Mutations at the interface of a minibinder with UPF0102 protein DCP55_06445

A tryptophan, set between an asparagine and an arginine, marked the binding site on the target, UPF0102 protein DCP55_06445 from a Chitinophagaceae bacterium. Nothing was tested in the laboratory, and all structures and effects on binding were computed.

Target sequence: MTSHIETGKKGEMLAANWLSQQGYIVIYKNWRFGKLEIDLIALHNEFIHFIEVKTRTTTRCGGPELSVNYKKFIHFQRASQSFLALHKKYKWVQYDVVAVTLVPEQEPIVELFSDVYF

Starting binder, 91 residues: ENFFEGVKNEEEFEKAMIYAGENFDEEEFDSLMPDAIIYYVKSGLSDEVFKKALLKGLKKRDKKIAIKLLKQEIEQTIYGEIFKEVLEKLQ

The predicted pose of the binder on its target:
């Protein structure tokens, strides 16, 4: 049985690699400040991107990876605000989701959902 | 303002890292790490040049503080192997 931790780490690695191929400069993975966490932080087109990676093992349409969770969004904003307080030069920000689909015996599917929370 | 703006070559990058190592407090120096990474990626610096510049800057710092930063970057960047090699040479 593959652990959720191993699946999540593989998904984050694939997302980071895919983003790099798309011209993103991926800087941080699993960035933490106290209890606050951001999966990936990247620079692209002068925007700092705060990216949540969602990994799934099914190809079913309409999966929960795009559902909005109000509490989760607020925590994500707090984490990003903490990063920006430490790195005040970054003015232009964007919040994205990268969905990674890992189905056995199939190529990974990576999808970017830009500006999802706004 | 990006600290590495106007840095044109490997020698200038190294000198900038040394200057920061000598003159910045812990918060200021730590805040340079994303900028240094961005410069490394955009400029096409070799891994060896980047590691050398990092090491020279970090050697100007309190050793415990430098090790703390390197361990943080190893864990939290996608460039962990580079920072791990610098940590080995610092020790």
């Amino acid at each position: 049985m593959t652990s959720h931790i191993e699946t999540g780490k593989k998904g984050e690695m694939l997302a980071a690699n895919w983003l790099s191929q798309q011209g993103y400069i991926v800087i941080y993975k699993n960035w933490r400040f106290g209890k606050l966490e951001i999966d990936l932080i990247a620079l692209h087109n002068e925007f700092i991107h705060f990216i949540e990676v969602k990994t799934r093992t099914t190809t079913r349409c309409g999966g929960p990876e795009l559902s909005v969770n109000y509490k989760k969004f607020i925590h994500f904003q707090r984490a990003s605000q903490s990063f920006l307080a430490l790195h005040k030069k970054y003015k232009w920000v964007q919040y994205d989701v990268v969905a990674v689909t890992l189905v056995p015996e199939q190529e990974p599917i990576v999808e970017l959902f830009s500006d999802v929370y706004f | 303002e990006n600290f590495f703006e106007g840095v044109k070559n490997e020698e200038e990058f190294e000198k900038a890292m040394i200057y920061a190592g000598e003159n910045f407090d812990e918060e200021e120096f730590d805040s340079l790490m994303p900028d240094a990474i961005i410069y490394y990626v955009k400029s096409g610096l070799s891994d060896e040049v980047f590691k050398k510049a990092l090491l020279k800057g970090l050697k100007k710092r309190d050793k415990k503080i430098a090790i703390k930063l390197l361990k943080q970057e190893i864990e939290q960047t996608i460039y962990g192997e580079i920072f791990k090699e610098v940590l080995e040479k610092l020790q």

The tryptophan, W31, lay beyond a strand running from target I25 to K29. Binder helix 2 rested on I25, I27, Y28 and L43 and reached the loop carrying H87, K89 and Y90. The end of binder helix 4 and the following loop ran along V26 to R32. Each variant was compared with the baseline, the best design up to that point. All mutations were in the binder.

Variant 1. With E1S/K15E/P34A, the baseline was predicted to remain the better binder. In helix 2, proline 34 had packed against target I27, Y28 and H87, whereas alanine reached only Y28. Position 1 grazed target K89 before and after, and position 15 in helix 1 had no stable contact. The smaller nonpolar footprint was one possible cause.

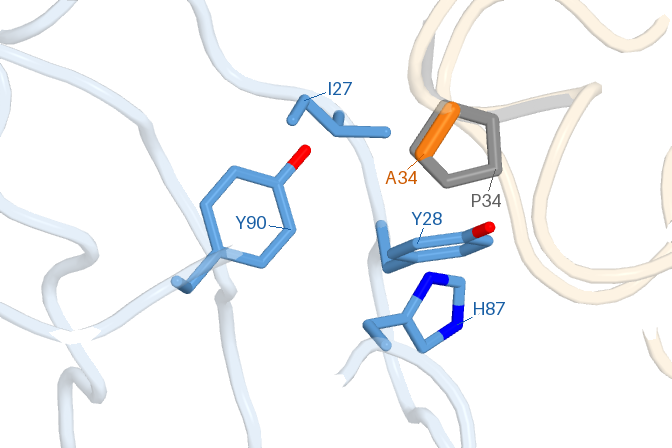
P34A beside target I27, Y28, H87 and Y90, with the old side chain gray, the new one orange and target residues blue. The close-ups each come from a single predicted structure, whose polar contacts are dashed; the text follows the consensus of the predictions, so the two can differ.

Variant 2. In the P34A variant, predicted recognition of the target was about equal to that of the baseline, which was retained. Alanine again kept only Y28, and binder D35 stopped packing against target K89. Proline was thus dispensable, and the previous decline probably involved E1S or K15E, although their contacts did not show how.

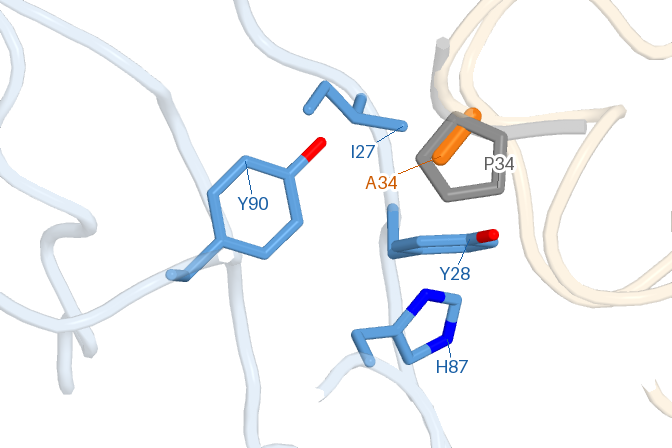
P34A with target I27, Y28, H87 and Y90.

Variant 3. D35T/Q76I/I78R: predicted binding deteriorated sharply, and no reliable complex was obtained. Binder D35 had formed a salt bridge with target K89 and a hydrogen bond with Y90. Q76, in helix 4, had bonded to the backbones of K29 and R32 and lain against W31, while loop residue I78 had packed on V26 and K29. Removing an acid and adding an arginine plausibly suited this lysine-bearing surface poorly.

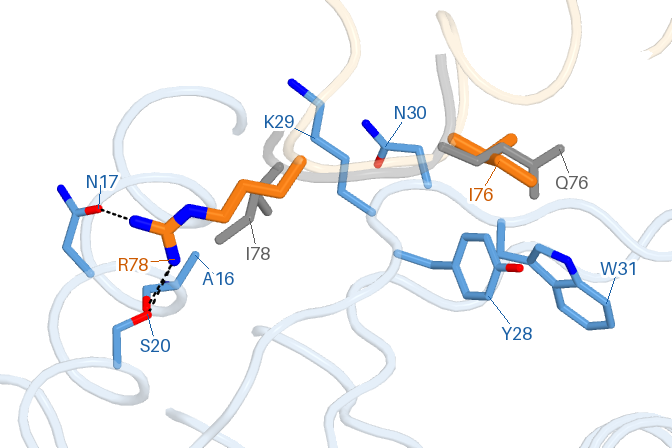
Q76I/I78R near target Y28, K29, N30 and W31.

Variant 4. With K42M/E73N/Y79W, the baseline was expected to be by far the better binder. Methionine 42 preserved the contact with target I25, and position 73 still only brushed Y28. Tryptophan lacked the hydroxyl of Y79, and the hydrogen bond to the target V26 backbone disappeared. Packing of binder I78 and D35 against target K29 and K89, respectively, was also lost, suggesting a disturbance beyond the mutated residues.

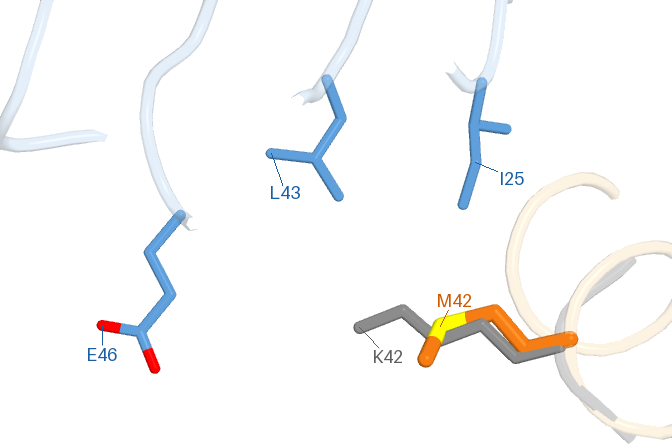
K42M with target I25, L43 and E46.

Variant 5. In the K42M/T77E/Y79F variant, modelled recognition was much poorer than in the baseline, with no trustworthy placement of the binder. T77E put a charge where threonine had packed against target Y28, and Y79F removed the hydroxyl available to the V26 backbone. Because K42M also recurred from variant 4, no single cause could be identified.

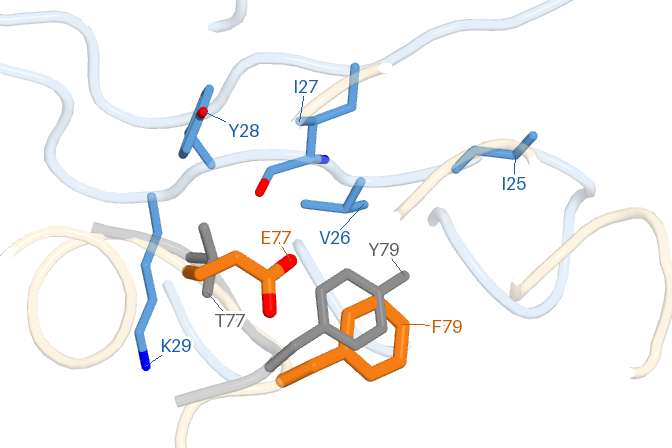
T77E/Y79F along target I25 to K29.

Variant 6. M33V/Q76V/Y79W: computed binding fell far below the baseline, and the position of the binder became uncertain. M33 in helix 2 had made only marginal contact with target Y28. The other mutations altered both ends of the segment lying along the target strand, and valine may have been too short to cover W31 as glutamine had.

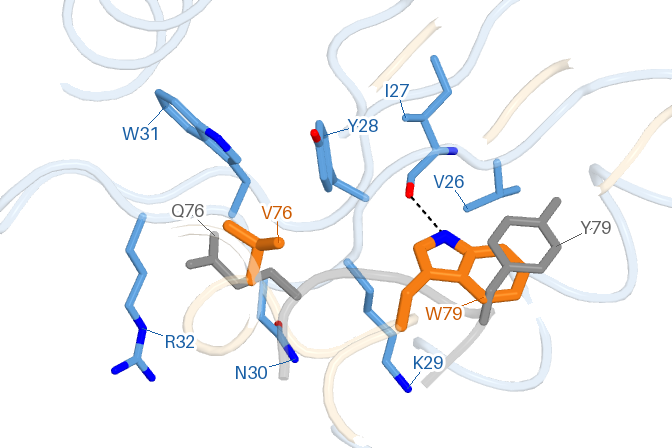
Q76V/Y79W along target V26 to R32.

Variant 7. With P34F/I78V/Y79I, the baseline was roughly matched in predicted binding and stayed in place. Phenylalanine kept the proline's contacts and added target I48, F83 and Y90, while binder I37 gained I27. Valine 78 exchanged packing on K29 for packing and a backbone hydrogen bond with I27. Isoleucine 79 made no lasting contact, and binder D35 no longer packed on K89. Gains and losses may have cancelled, but the tyrosine's hydrogen bond was evidently not essential here.

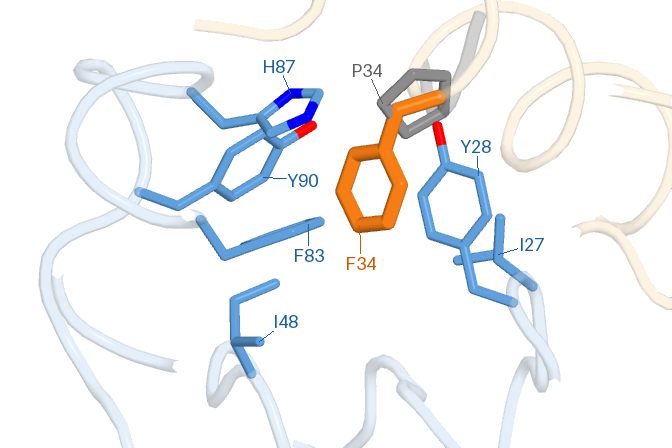
P34F among target I27, Y28, I48, F83, H87 and Y90.

Variant 8. In the N2F/K42R/Q76M variant, predicted recognition improved, and this became the baseline. Phenylalanine 2 packed against target K89 and Y90, where asparagine had made no stable contact. Arginine 42 kept I25 and added a salt bridge to target E46. Methionine 76 gave up the hydrogen bond to R32 but retained the backbone pairing with K29 and the contact with W31, whose ring suits a flexible nonpolar chain. Any of these mutations could have contributed.

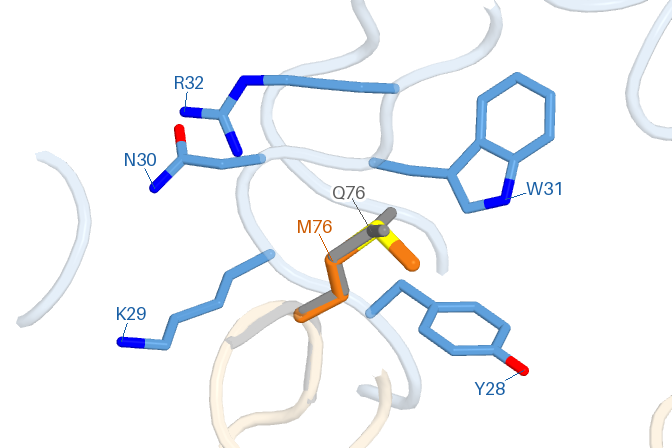
Q76M with target Y28, K29, N30, W31 and R32.

Variant 9. P34A/E73L/I78L: predicted binding improved over the baseline, and all three mutations were carried forward. Leucine 78 kept target V26 and K29 and extended to M13 and A16. Leucine 73 only skimmed Y28, and alanine 34 again reached Y28 alone. Binder E27, E75 and M76 gained contacts with target L86, K29 and N30, respectively, while F2 lost Y90 and Y79 lost its hydrogen bond. Since P34A alone had been neutral, one or both leucines were the likelier source of the gain.

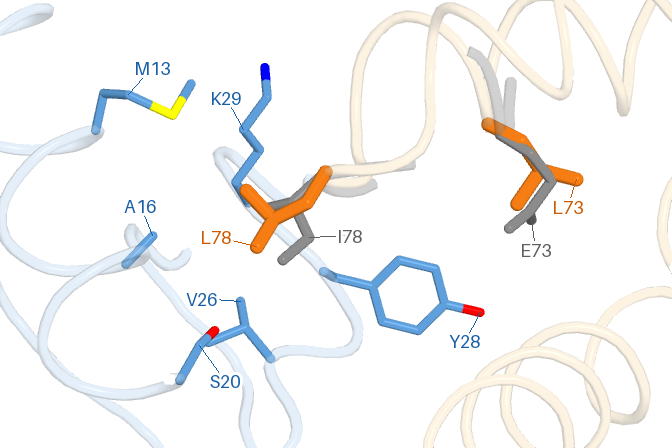
I78L/E73L near target M13, A16, V26, Y28 and K29.

Variant 10. With E1D/E27K/R42F, the baseline was predicted to be much the stronger binder. Lysine 27 in helix 2 lost the glutamate's packing against target L86, and phenylalanine 42 scarcely reached I25. Position 1 remained at the fringe of K89. The charge reversal near a basic target loop, or the loss of a long, positive side chain near target E46, could have been responsible.

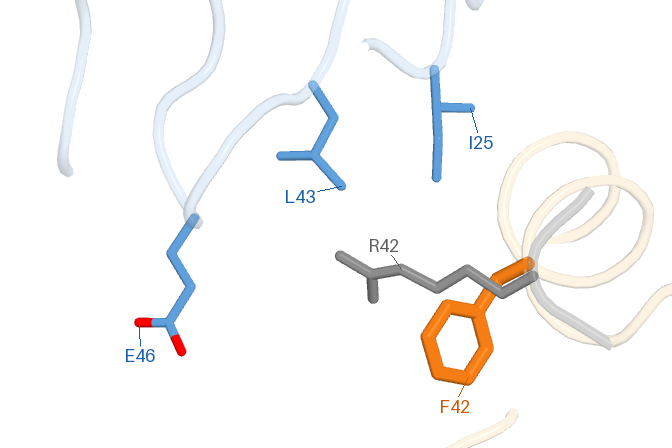
R42F with target I25, L43 and E46.

Variant 11. In the E1F/I38L/M76V variant, expected recognition was far poorer, and no dependable binding mode emerged. E1 had been peripheral, but I38 in helix 2 had packed on target I25, I27 and L43, a nonpolar patch that might be sensitive to side-chain shape. M76 had covered N30, W31 and R32. As in variants 3 and 6, a β-branched residue at 76 accompanied the decline, though never on its own.

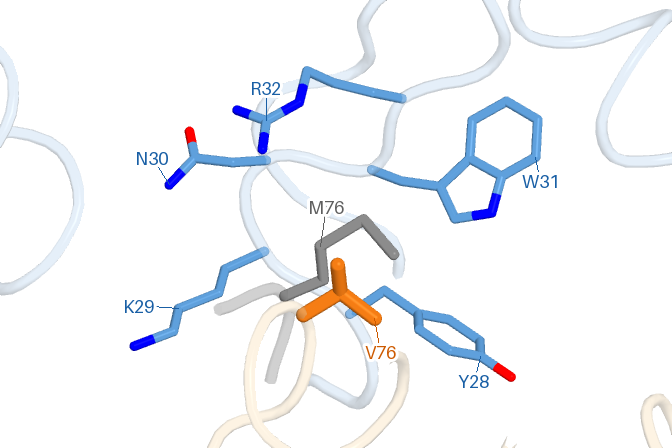
M76V with target Y28, K29, N30, W31 and R32.

Variant 12. E10P: predicted binding held about steady, and the mutation was not adopted. Position 10 in helix 1 had no persistent target contact as either residue. Binder F2 regained its packing on target Y90 without a clear benefit.

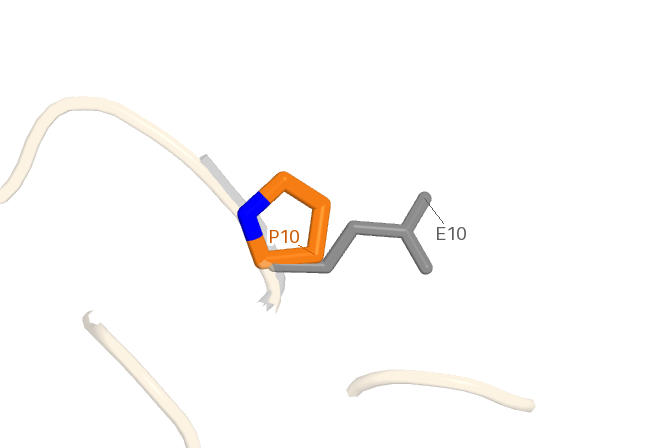
E10P, with no target residue near enough to be drawn.

Variant 13. With E27L/M76Y/T77S, the baseline remained the better binder in the predictions. Leucine 27 lost target L86. Tyrosine 76 kept the K29 backbone pairing and contacts with N30 and W31, but not R32. Serine 77, lacking threonine's methyl group, left Y28 and only grazed I27 and K29. Thinner packing at each site was a plausible explanation.

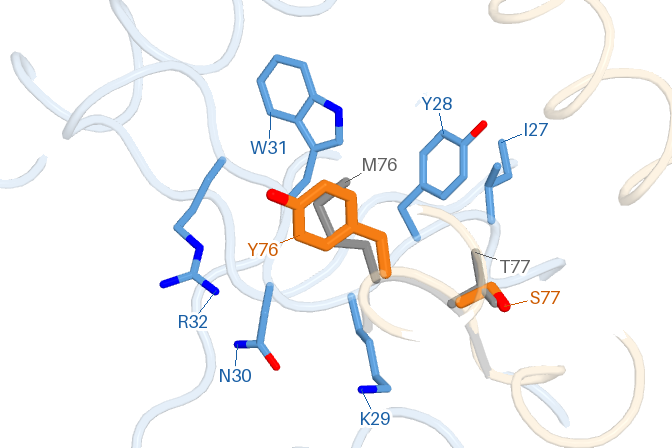
M76Y/T77S along target I27 to R32.

Variant 14. In the F2W/S31L/V41F variant, computed recognition was much poorer, and the binder could not be placed with confidence. Binder S31 in helix 2 had hydrogen-bonded to target H87, which a leucine side chain cannot do. F2 had rested on K89 and V41 on I25. All three replacements were larger and may have crowded the interface.

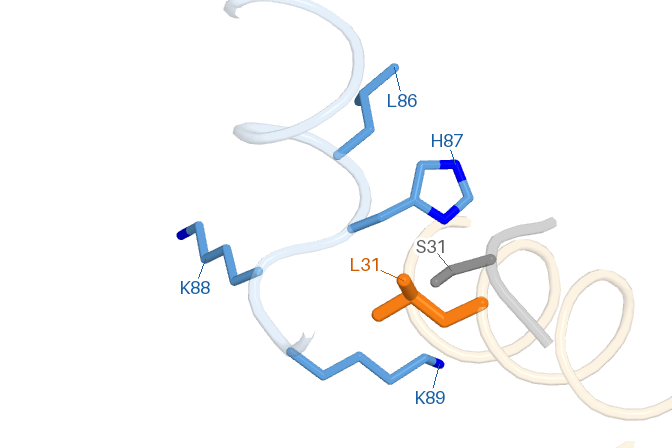
S31L, with the variant laid onto the earlier design's pose, beside target L86, H87, K88 and K89.

Variant 15. A34L: predicted binding improved, and the variant became the baseline. Alanine had touched only target Y28, whereas leucine packed against I27, H87 and Y90. Binder I37 gained I27, D35 hydrogen-bonded to Y90, and E1 formed a backbone hydrogen bond with K89. Binder E27, I38 and E75 lost contacts with target L86, I25 and K29, respectively. The gain belonged to this single mutation, probably because leucine fitted well between the target strand and the aromatic loop residues.

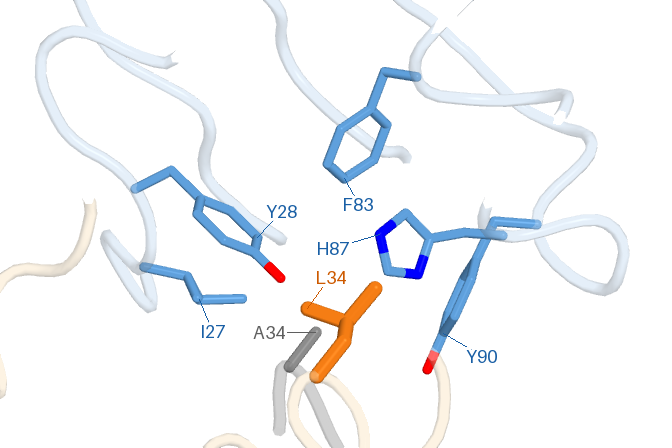
A34L among target I27, Y28, F83, H87 and Y90.

Variant 16. With F3L/L34V/L78S, the baseline was expected to bind far better. Valine 34 kept leucine's partners and added target Y28, although binder I37 lost I27 as M76 gained Y28. Position 3 lost a marginal contact with K89. The clearest change was at 78, where leucine had packed on V26 and K29 and paired with the I27 backbone, but serine only brushed these residues. A small polar side chain probably suited this spot poorly.

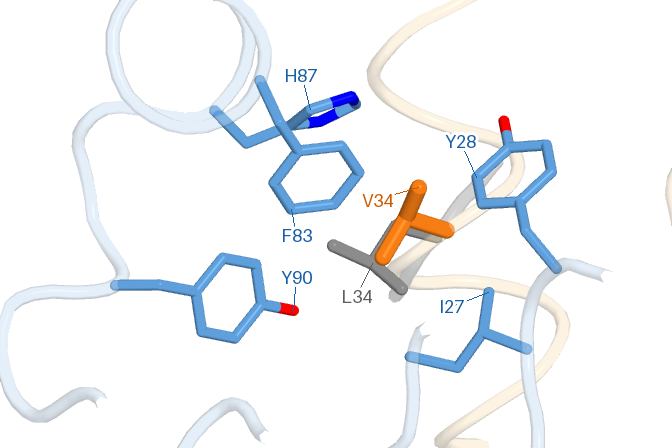
L34V among target I27, Y28, F83, H87 and Y90.

Variant 17. In the F2Y/F3Q/S31Y variant, predicted recognition was far below that of the baseline. Serine 31 had hydrogen-bonded to target H87 and the L86 backbone, and tyrosine replaced these bonds with packing on L86. Positions 2 and 3 were peripheral before and after. Together with variant 14, this suggested a preference for a small hydroxyl-bearing residue at 31.

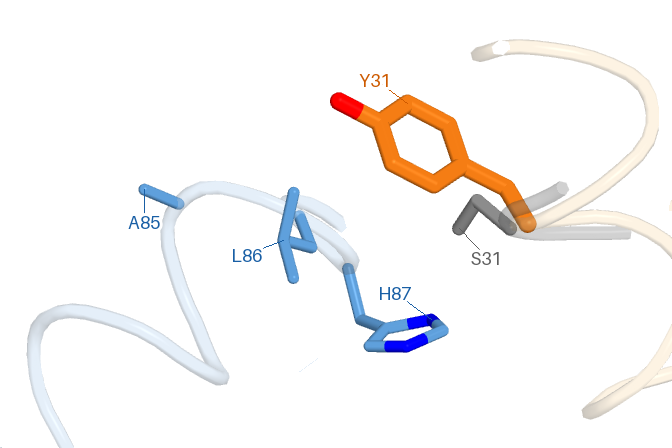
S31Y with target A85, L86 and H87.

Variant 18. I37L/V49L/M76N: modelled binding deteriorated relative to the baseline. Leucine 37 largely withdrew from target I27, and position 49 in helix 3 stayed without a stable contact. Asparagine 76 kept the K29 pairing and bonded to the N30 backbone but no longer packed on W31 or R32. Binder E75 lost its salt bridge to R32, and Y79 its bond to V26. The new polar contact apparently did not compensate.

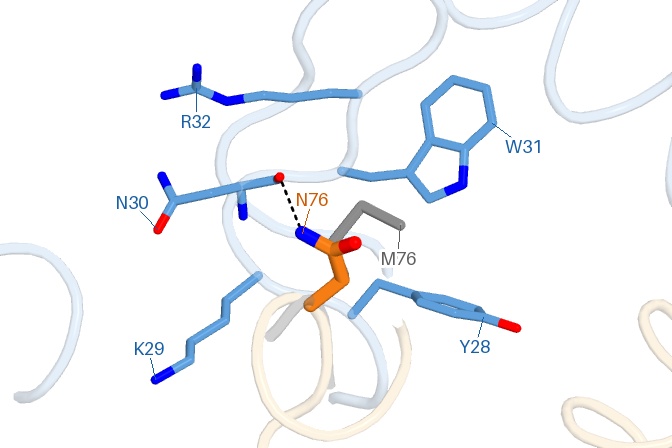
M76N with target Y28, K29, N30, W31 and R32.

The best design was variant 15, which carried N2F/P34L/K42R/E73L/Q76M/I78L relative to the start. It was predicted to bind far better than the starting design, and its interface was modelled with confidence.

Final sequence: EFFFEGVKNEEEFEKAMIYAGENFDEEEFDSLMLDAIIYYVRSGLSDEVFKKALLKGLKKRDKKIAIKLLKQLIEMTLYGEIFKEVLEKLQ

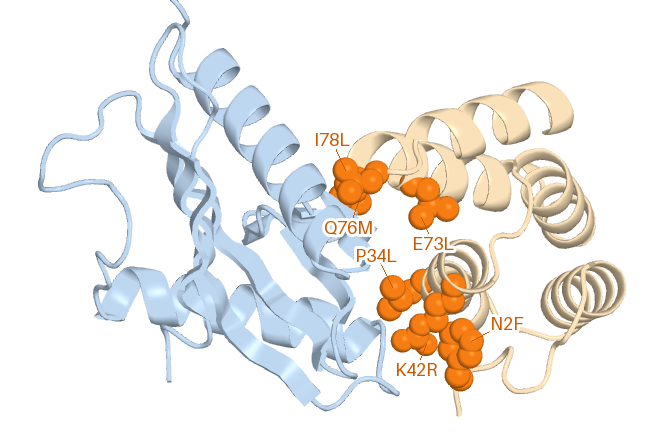
The final complex, with the target pale blue, the binder pale orange and side chains that differ from the start as orange spheres.

The predictions favored a binder that covered target I25, I27 and L43 with aliphatic residues at 37, 38 and 41, and placed leucine at 34 against I27, H87 and Y90. They also favored backbone pairing with the target strand, with methionine at 76 over W31, threonine at 77 on Y28 and leucine at 78 on V26 and K29. Polar support came from binder S31 at target H87, and from acidic D35 and E75 at K89 and R32. Position 42, beside I25, fared best with a long basic side chain.

The predictions disfavored variants with β-branched residues at 76, serine or arginine at 78, bulky residues at 31, nonpolar residues at 42, or phenylalanine or tryptophan at 79. These mutations always came with others, so the best-supported preference was that for leucine over alanine at 34.